# Reading an antibody interface on an iron chaperone, one substitution at a time

The target is an iron chaperone from an unclassified Butyrivibrio, and the sequence shown may be one domain of it. The binder is an antibody Fv, a heavy and a light variable domain.

Target sequence: MLNIERCPRNAYREGKCMTITDFINLQSDPKIKEILNDVYKTIREAIPDAEECISWNMPTFRKGKNIIHFAPAKKHLGIYPGPDAIEAFAGRLTDFNTSKGAIQFPYNKEIPYELIAEIAKWSYEQNAVE

Starting design: VH: EVQLVESGGGLVKPGGSLKLSCTASGFTFSDYGMSWVRQTPEKRLEWVAFITSSGSDTYYPDTVKGRFTISRDNAENTLYLQMSSLKSEDTAIYYCARDHFDIMDYWGLGTTLTVSS VL: DIQMTQSPSSLSASLGGRVTITCKASQDIENYLAWYQHKPGKGPRLLIHYANMLAPGIPSRFSGSGSGRDYSFSISNLEPEDVATYYCLQGYEDWSFGAGTKLELK

Here is the predicted structure of the unmutated complex.
């Protein structure tokens, strides 16, 4: 049970909580910032009812529980939709390095934003709790 | 610098009560959830309580539920653990820990509770 | 309750060497696993979170891997300051720790 209320509601004004936008703006590499902003917009639009937070030190979308994380690594974008999503999308992930709960999208290749959106939407539909 | 300082430990007889405190500095205390974790004489670590940043929700494992109460005073930057109906099994070093993004990232030095007759 | 089986309980290794510690969970914990270093008289220190992500300020000679129920932690290029007890922690449900591994230098 991950009960994760971390901030007073509406407490972002004083810098008491880090937003996904705050996290992205701390990145020093402009190319990584741009990719993270594009991923953020992509997932936001795919699951508009999900709440945003930072959880396990990663930008996170949640509804009752964590739905999907994303985070930069040195050479790739990490997407963490959980193992059920990786299994469900296995046939469409054959060109990427995956683990049981993670997908690696190298920065030196085109990022498949539409696929990321589909994965996020699928994970939301399977896991969201009111 | 983040600092967490526990106090209030001591020697208590079985069935007794004790209240631990943890004073926080170096960060905005009201922005963070907090936990109590104990280390037994066998060197095992056990989580014993969690409280949200606002104090609105509290959580406990079954081993202490009903006997321990976590609370906080955000104006005084202080976390508390009220313990009652103490058992010899509660003998431990008690740490407070800051929860940052579901990760306990900073811990205090601990305060020792001994429960014996 | 999620049980974490950590092994070995103790080990000795030489300076400059490499050690590996494992934790097995009683169920899938979806990489919600952290590794801590604990030295006497101090609080535990976070090394790794989310199975393989280094905490801020932690040297890259510390590493983590694994998924599902099976997780590993390694220290390469051992230094004297690495003498400590190491614990895994699952954060999937109600936080529970492995029993710990005491590391000593030969």
């Amino acid at each position: 049970m991950l009960n994760i209320e971390r901030c007073p509601r509406n407490a972002y004004r004083e810098g008491k909580c880090m937003t996904i936008t705050d996290f992205i703006n701390l990145q020093s590499d402009p190319k990584i910032k741009e990719i993270l902003n594009d991923v953020y917009k992509t997932i936001r639009e795919a699951i508009p009812d999900a709440e945003e937070c930072i959880s396990w030190n990663m930008p996170t979308f949640r509804k009752g529980k964590n739905i999907i994380h994303f985070a930069p690594a040195k050479k790739h974008l990490g997407i963490y939709p959980g193992p059920d999503a990786i299994e469900a999308f296995a046939g469409r992930l054959t060109d990427f390095n995956t683990s049981k709960g993670a997908i690696q999208f190298p920065y030196n290749k085109e990022i498949p934003y539409e696929l990321i959106a589909e994965i996020a939407k699928w994970s939301y539909e399977q896991n969201a709790v009111e | 610098e983040v600092q967490l300082v526990e106090s209030g430990g001591g020697l208590v007889k079985p069935g007794g009560s004790l209240k631990l405190s943890c004073t926080a500095s170096g960060f905005t205390f009201s922005d963070y959830g907090m936990s109590w974790v104990r280390q037994t004489p066998e060197k095992r670590l056990e989580w014993v309580a969690f409280i949200t940043s606002s104090g609105s929700d509290t959580y406990y494992p079954d081993t202490v539920k009903g006997r321990f109460t976590i609370s906080r005073d955000n104006a005084e930057n202080t976390l508390y653990l009220q313990m009652s109906s103490l058992k010899s099994e509660d003998t431990a070093i008690y740490y407070c820990a800051r929860d940052h993004f579901d990760i306990m990232d900073y811990w205090g030095l601990g305060t020792t509770l001994t429960v014996s007759s | 309750d999620i049980q974490m089986t950590q092994s070995p309980s103790s080990l000795s290794a030489s300076l400059g060497g490499r050690v590996t510690i494992t934790c097995k969970a009683s169920q899938d914990i979806e990489n919600y696993l952290a590794w801590y270093q604990h030295k006497p008289g101090k609080g535990p220190r976070l090394l790794i979170h989310y199975a393989n992500m280094l905490a801020p300020g932690i040297p890259s000679r510390f590493s983590g891997s694994g998924s599902g129920r099976d997780y590993s932690f390694s220290i390469s290029n051992l230094e004297p300051e690495d003498v400590a007890t190491y614990y895994c922690l699952q954060g999937y449900e109600d936080w529970s720790f492995g029993a710990g591994t005491k590391l000593e230098l030969k």

Residues are numbered straight along each chain as shown, not by an antibody numbering scheme. Every structure here, and every effect on binding, is a plausible estimate from a structure prediction model; nothing was measured.

The site centers on the target's W56, an exposed aromatic residue in a loop. Close to it in the predicted complex are nonpolar or aromatic residues (M18, I54, M58, Y80) and polar or positive ones (K16, S55, N57, N66, H69, K100).

In the starting design, both chains meet at W56. From the heavy chain come F101, D102 and I103, all in CDR-H3. From the light chain come Y32 in CDR-L1, Y50 in CDR-L2 and the framework residue H49. At the edges, heavy D31 sits against the target's K16, and light M53 rests on the target's M58 and Y80.

Below, "the template" is the best design so far. Each variant is built from it and compared with it, and replaces it only if it ranks higher.

## Heavy chain: CDR-H2 and CDR-H3

The first variant carries heavy Y59R + I103L. Its predicted affinity is far higher than the starting design's, and it becomes the template.

Heavy 59, in CDR-H2, has no lasting contact with the target either as tyrosine or as arginine. Heavy 103, in CDR-H3, lies against the target's W56 both as isoleucine and as leucine. The visible change is at their unedited neighbor, heavy D102, which gives up its packing against W56 and gains a salt bridge with the target's R62. That pairing of opposite charges may account for part of the gain, but the two substitutions came together and neither can be credited alone.

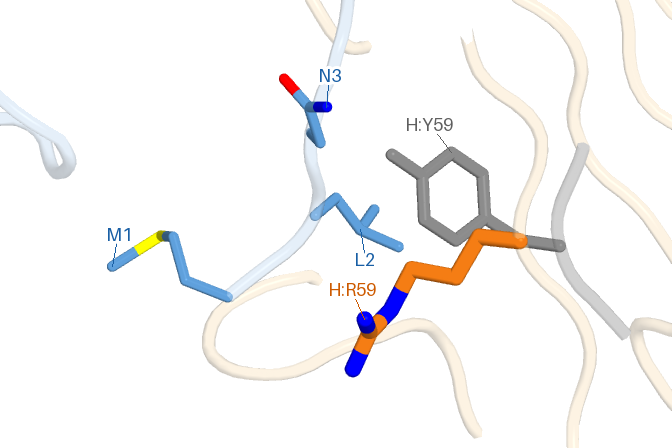
Heavy Y59R with the target's M1, L2 and N3; the old side chain is gray, the new one orange and the target's residues blue. Only one of the repeated predictions is pictured each time, with dashes for its possible hydrogen bonds; a bond that most other predictions lack is treated as absent in the text.

## Light chain: CDR-L3

Next comes light G91N + D94E, both in CDR-L3. This variant ranks far lower, so the template stands.

In the template, light G91 only grazes the target's W56, and light D94 has no lasting contact. With both substitutions, the prediction no longer settles on a trustworthy complex, so there are no new contacts to interpret. Since glycine has no side chain, one likely problem is the bulk that asparagine adds beside W56. The pair was not separated, however, and D94E may contribute too.

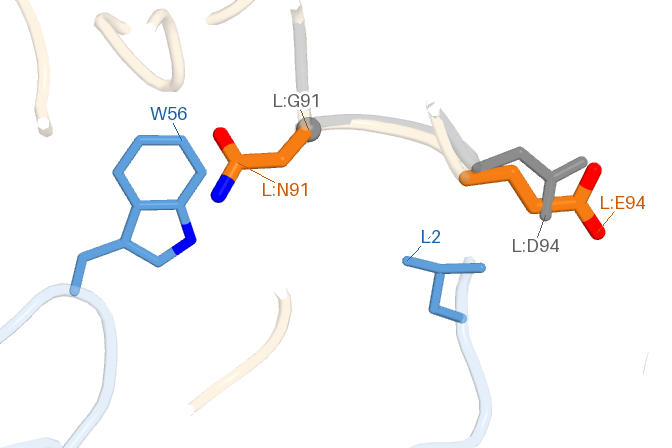
Light G91N and D94E, laid onto the template's pose, with the target's L2 and W56.

## Heavy chain: CDR-H1 and CDR-H2

Heavy Y32H is a single substitution in CDR-H1. The variant ranks higher than the template and takes its place.

The contacts say little about why. Heavy Y32 makes only a light touch on the target's K16, and H32 makes no lasting contact at all. The whole binder also shifts somewhat in its predicted position, so the benefit may be indirect, but nothing at the interface pins it down.

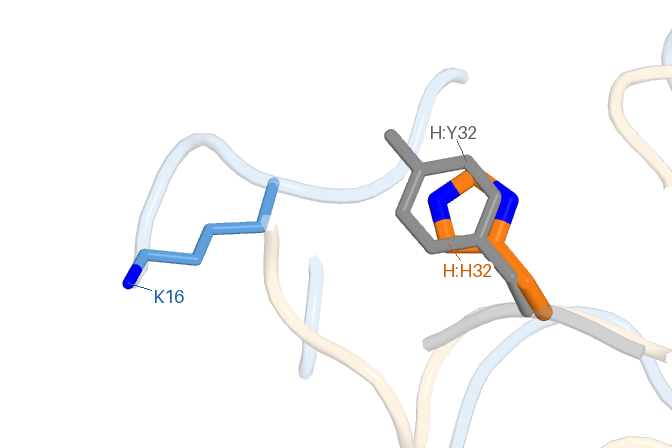
Heavy Y32H with the target's K16.

Heavy T52S, in CDR-H2, is also tried alone. Predicted affinity is essentially unchanged, and the template stays.

Heavy T52 brushes the target's L2, whereas S52 has no lasting contact, and the pose again moves a little. Serine keeps threonine's hydroxyl and loses only a methyl group, so a small effect at such a marginal contact is unsurprising.

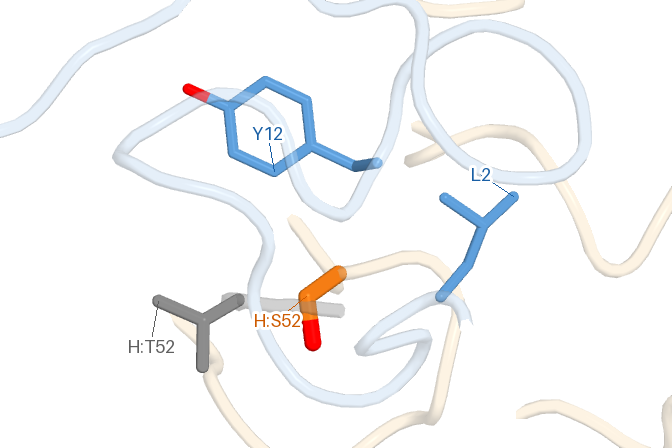
Heavy T52S with the target's L2 and Y12.

## Light chain: CDR-L2, with CDR-L3 beside it

Light Y50R changes one residue in CDR-L2. The variant falls far below the template, which is kept.

Light Y50 is a central contact, with its ring against the target's W56, M58, H69 and Y80. With arginine there, no dependable complex is predicted. The likely reason is that a charged, flexible side chain is a poor replacement for an aromatic ring among these largely aromatic and nonpolar neighbors.

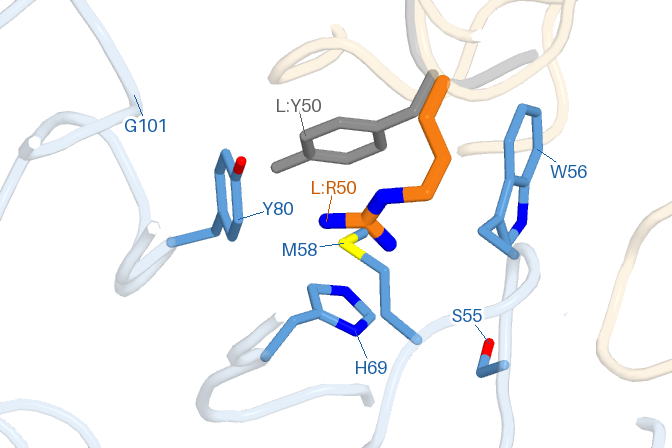
Light Y50R, laid onto the template's pose, with the target's S55, W56, M58, H69, Y80 and G101.

The same position changes again in light Y50F + D94A. This time predicted affinity is higher, and the variant becomes the template.

Light F50 keeps all four of the tyrosine's partners: W56, M58, H69 and Y80. In CDR-L3, light D94 had no lasting contact, while A94 lightly touches the target's M1. Both substitutions make the surface less polar, which plausibly suits W56, M58 and M1. The gain belongs to the pair, with no way to divide it.

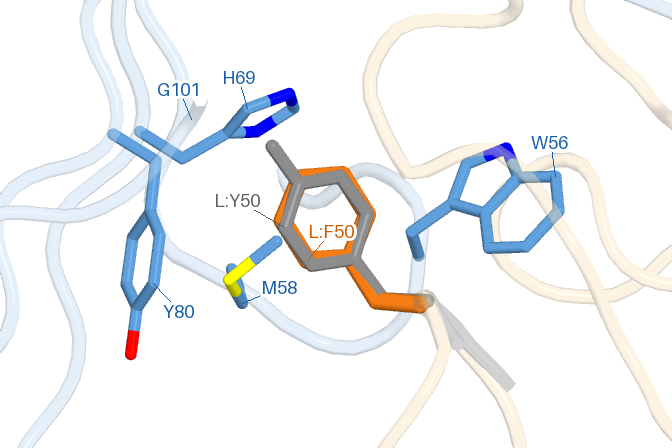
Light Y50F with the target's W56, M58, H69, Y80 and G101.

## Both chains around W56

Heavy S53K + D102G touches CDR-H2 and CDR-H3. The variant ranks far lower, and the template is unchanged.

Heavy S53 merely skims the target's E5. Heavy D102 does much more, with a hydrogen bond to the target's S55 and the salt bridge with R62. No reliable complex is predicted for the variant. Glycine has no side chain with which to make either of D102's interactions, and that is the likeliest cause, although S53K was never tested without it.

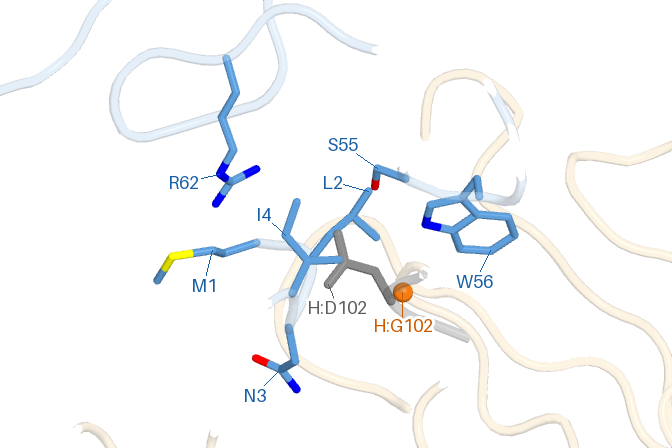
Heavy D102G with the target's M1, L2, N3, I4, S55, W56 and R62.

On the light chain, P56L + Y92R alters CDR-L2 and CDR-L3. The variant ranks level with the template, which is retained.

Light P56 lightly touches the target's N57, and L56 loses that touch. Light Y92 skims the target's K65, and R92 places a second positive charge near it. A salt bridge between light D28 and the target's K100 also disappears. These changes would suggest a loss, yet none is predicted, and the contacts do not explain why. Perhaps this edge of the interface contributes little.

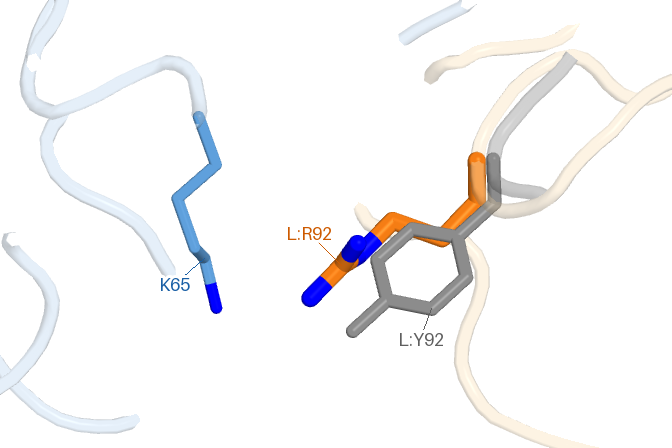
Light Y92R with the target's K65.

Back on the heavy chain, S56M + F101W pairs a CDR-H2 position with the center of CDR-H3. Predicted affinity is far lower, and the template remains.

Heavy 56 has no lasting contact before or after. Heavy W101 keeps everything F101 had: packing against the target's M18, I54, S55 and N57, and a hydrogen bond between its backbone and that of W56. What goes missing is a hydrogen bond from light H49 to the target's N57. Tryptophan is larger than phenylalanine, so it may crowd its surroundings, but S56M cannot be ruled out as a contributor.

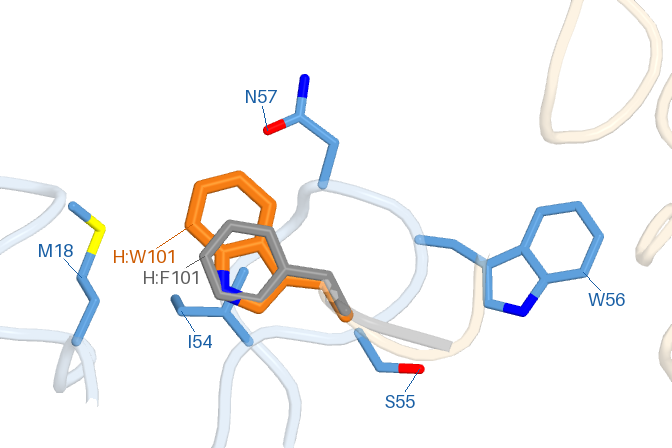
Heavy F101W with the target's M18, I54, S55, W56 and N57.

Heavy L103I + light F50Y puts the starting design's residues back at two positions. The variant ranks far below the template, which stays in place.

Heavy I103 still packs against the target's W56. Light Y50 remains on W56, M58 and Y80 but no longer reaches H69. Light H49 also loses its side-chain hydrogen bond to the backbone of W56. That lost bond may be part of the cost. The result supports leucine and phenylalanine as a pair without showing which matters more.

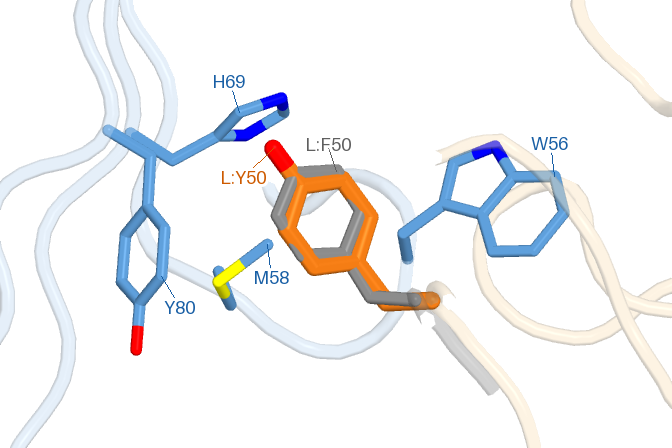
Light F50Y with the target's W56, M58, H69 and Y80.

## The target's first residues and K16

Heavy R59Y + light G91R comes next, in CDR-H2 and CDR-L3. It ranks lower than the template, which is kept.

Heavy R59 now lightly touches the target's M1, L2 and I4. Y59 instead packs against N3 and hydrogen-bonds with it. Light G91, which grazed M1 and W56, becomes an arginine lying against W56. The variant thus gains contacts while losing predicted affinity, and the contacts alone do not resolve this. One possibility is that any sizeable side chain at light 91 is awkward, which would also fit G91N.

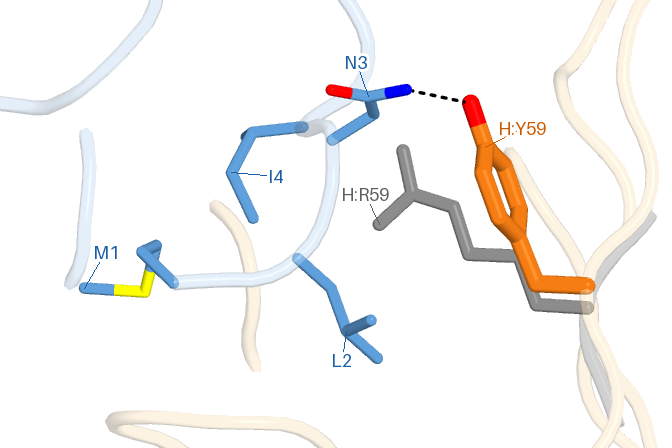
Heavy R59Y with the target's M1, L2, N3 and I4.

Heavy D31E + S53R alters CDR-H1 and CDR-H2. Predicted affinity is about the same, so the template is not replaced.

Heavy D31 lightly touches the target's K16 and C17, while E31 settles more firmly against K16. Heavy S53 grazes the target's E5, and R53 uses its side chain to hydrogen-bond to the backbone of the target's R6. Glutamate preserves the negative charge facing K16, which may be why so little changes there. The new contacts bring no visible benefit.

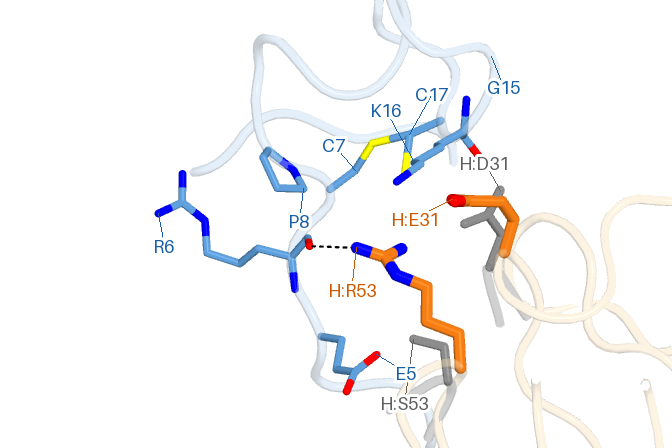
Heavy D31E and S53R with the target's E5, R6, C7, P8, G15, K16 and C17.

## Heavy chain: CDR-H3, with CDR-H2 alongside

Heavy F101V stands alone, so its effect can be read directly. The variant ranks far lower, and the template holds.

Heavy V101 keeps its contacts with the target's I54 and N57, and its backbone hydrogen bond with W56. It loses M18 and S55, and light H49 again loses its hydrogen bond to N57. A new backbone hydrogen bond between light G91 and the target's M1 does not make up for this. Valine is smaller than phenylalanine and has no ring, so it probably fills too little of the space.

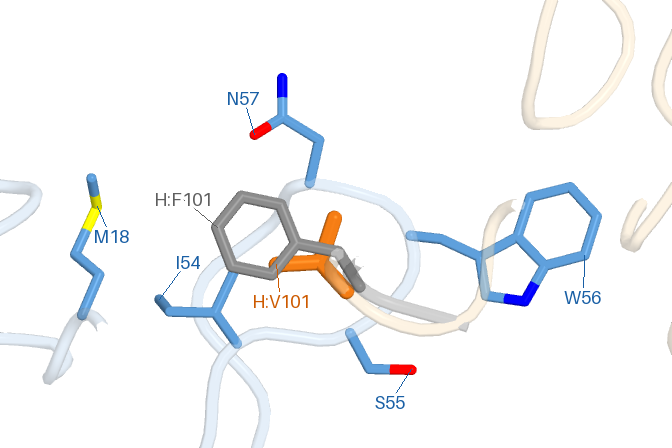
Heavy F101V with the target's M18, I54, S55, W56 and N57.

Finally, heavy D57N + D99S changes CDR-H2 and CDR-H3. Predicted affinity is far lower, and the template is not replaced.

Heavy D57 lightly touches the target's I4, and N57 does the same to N3. Heavy D99 grazes M1 and N3, while S99 has no lasting contact. Each substitution removes a negative charge, which may matter, but such slight contacts do not explain so large a drop.

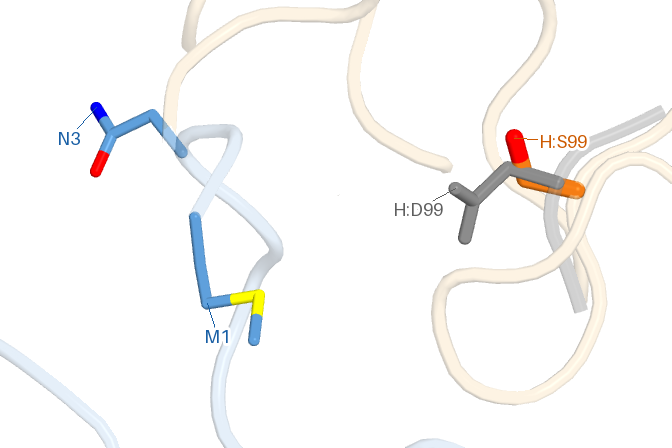
Heavy D99S with the target's M1 and N3.

## The resulting design

The best design is therefore the template that arose with light Y50F + D94A. Relative to the start, it carries heavy Y32H, Y59R and I103L, and light Y50F and D94A. It ranks far higher than the starting design.

Final design: VH: EVQLVESGGGLVKPGGSLKLSCTASGFTFSDHGMSWVRQTPEKRLEWVAFITSSGSDTRYPDTVKGRFTISRDNAENTLYLQMSSLKSEDTAIYYCARDHFDLMDYWGLGTTLTVSS VL: DIQMTQSPSSLSASLGGRVTITCKASQDIENYLAWYQHKPGKGPRLLIHFANMLAPGIPSRFSGSGSGRDYSFSISNLEPEDVATYYCLQGYEAWSFGAGTKLELK

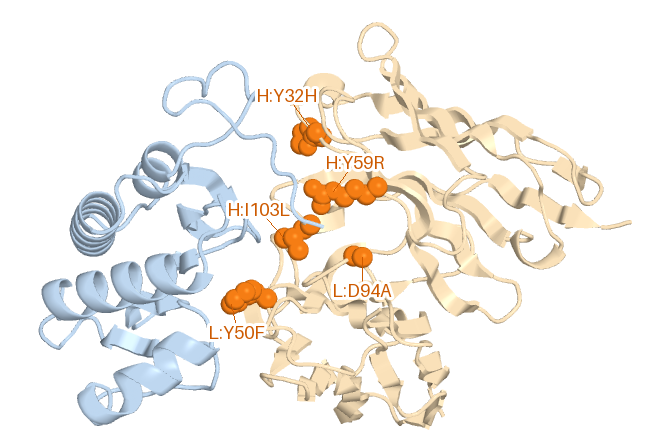
The whole final complex, with the target pale blue, the binder pale orange and the side chains that differ from the start shown as orange spheres.

## What this target wants from a binder

The predictions favor a binder built around W56. At heavy 101, they favor phenylalanine: valine alone is strongly disfavored, and tryptophan fares badly in a pair. At heavy 102, aspartate suits both S55 and R62, and the variant that removed it fell far. Leucine at heavy 103 is supported, though only in combination with other changes.

On the light chain, position 50 calls for an aromatic side chain. Phenylalanine looks better than tyrosine, again only from paired changes, while arginine is clearly disfavored. Light H49 deserves protection, because its hydrogen bonds to W56 or N57 are missing in several of the weaker variants. Light Y32, which packs on W56 and H69 and hydrogen-bonds with N66 and H69, was never varied, so its importance is only suggested by its contacts.

Light 91 is best left as glycine, since both variants with a larger residue there ranked lower, each alongside another change. Heavy D57 and D99 are also safer kept, at least as a pair. Histidine at heavy 32 is favored for reasons the contacts do not reveal.

The edges look more forgiving. Serine at heavy 52, glutamate at heavy 31 with arginine at heavy 53, and the light 56 and 92 pair all left the predicted ranking about where it was. The broader lesson is that extra contacts do not guarantee a better prediction: here, the fit around W56 appears to count for more.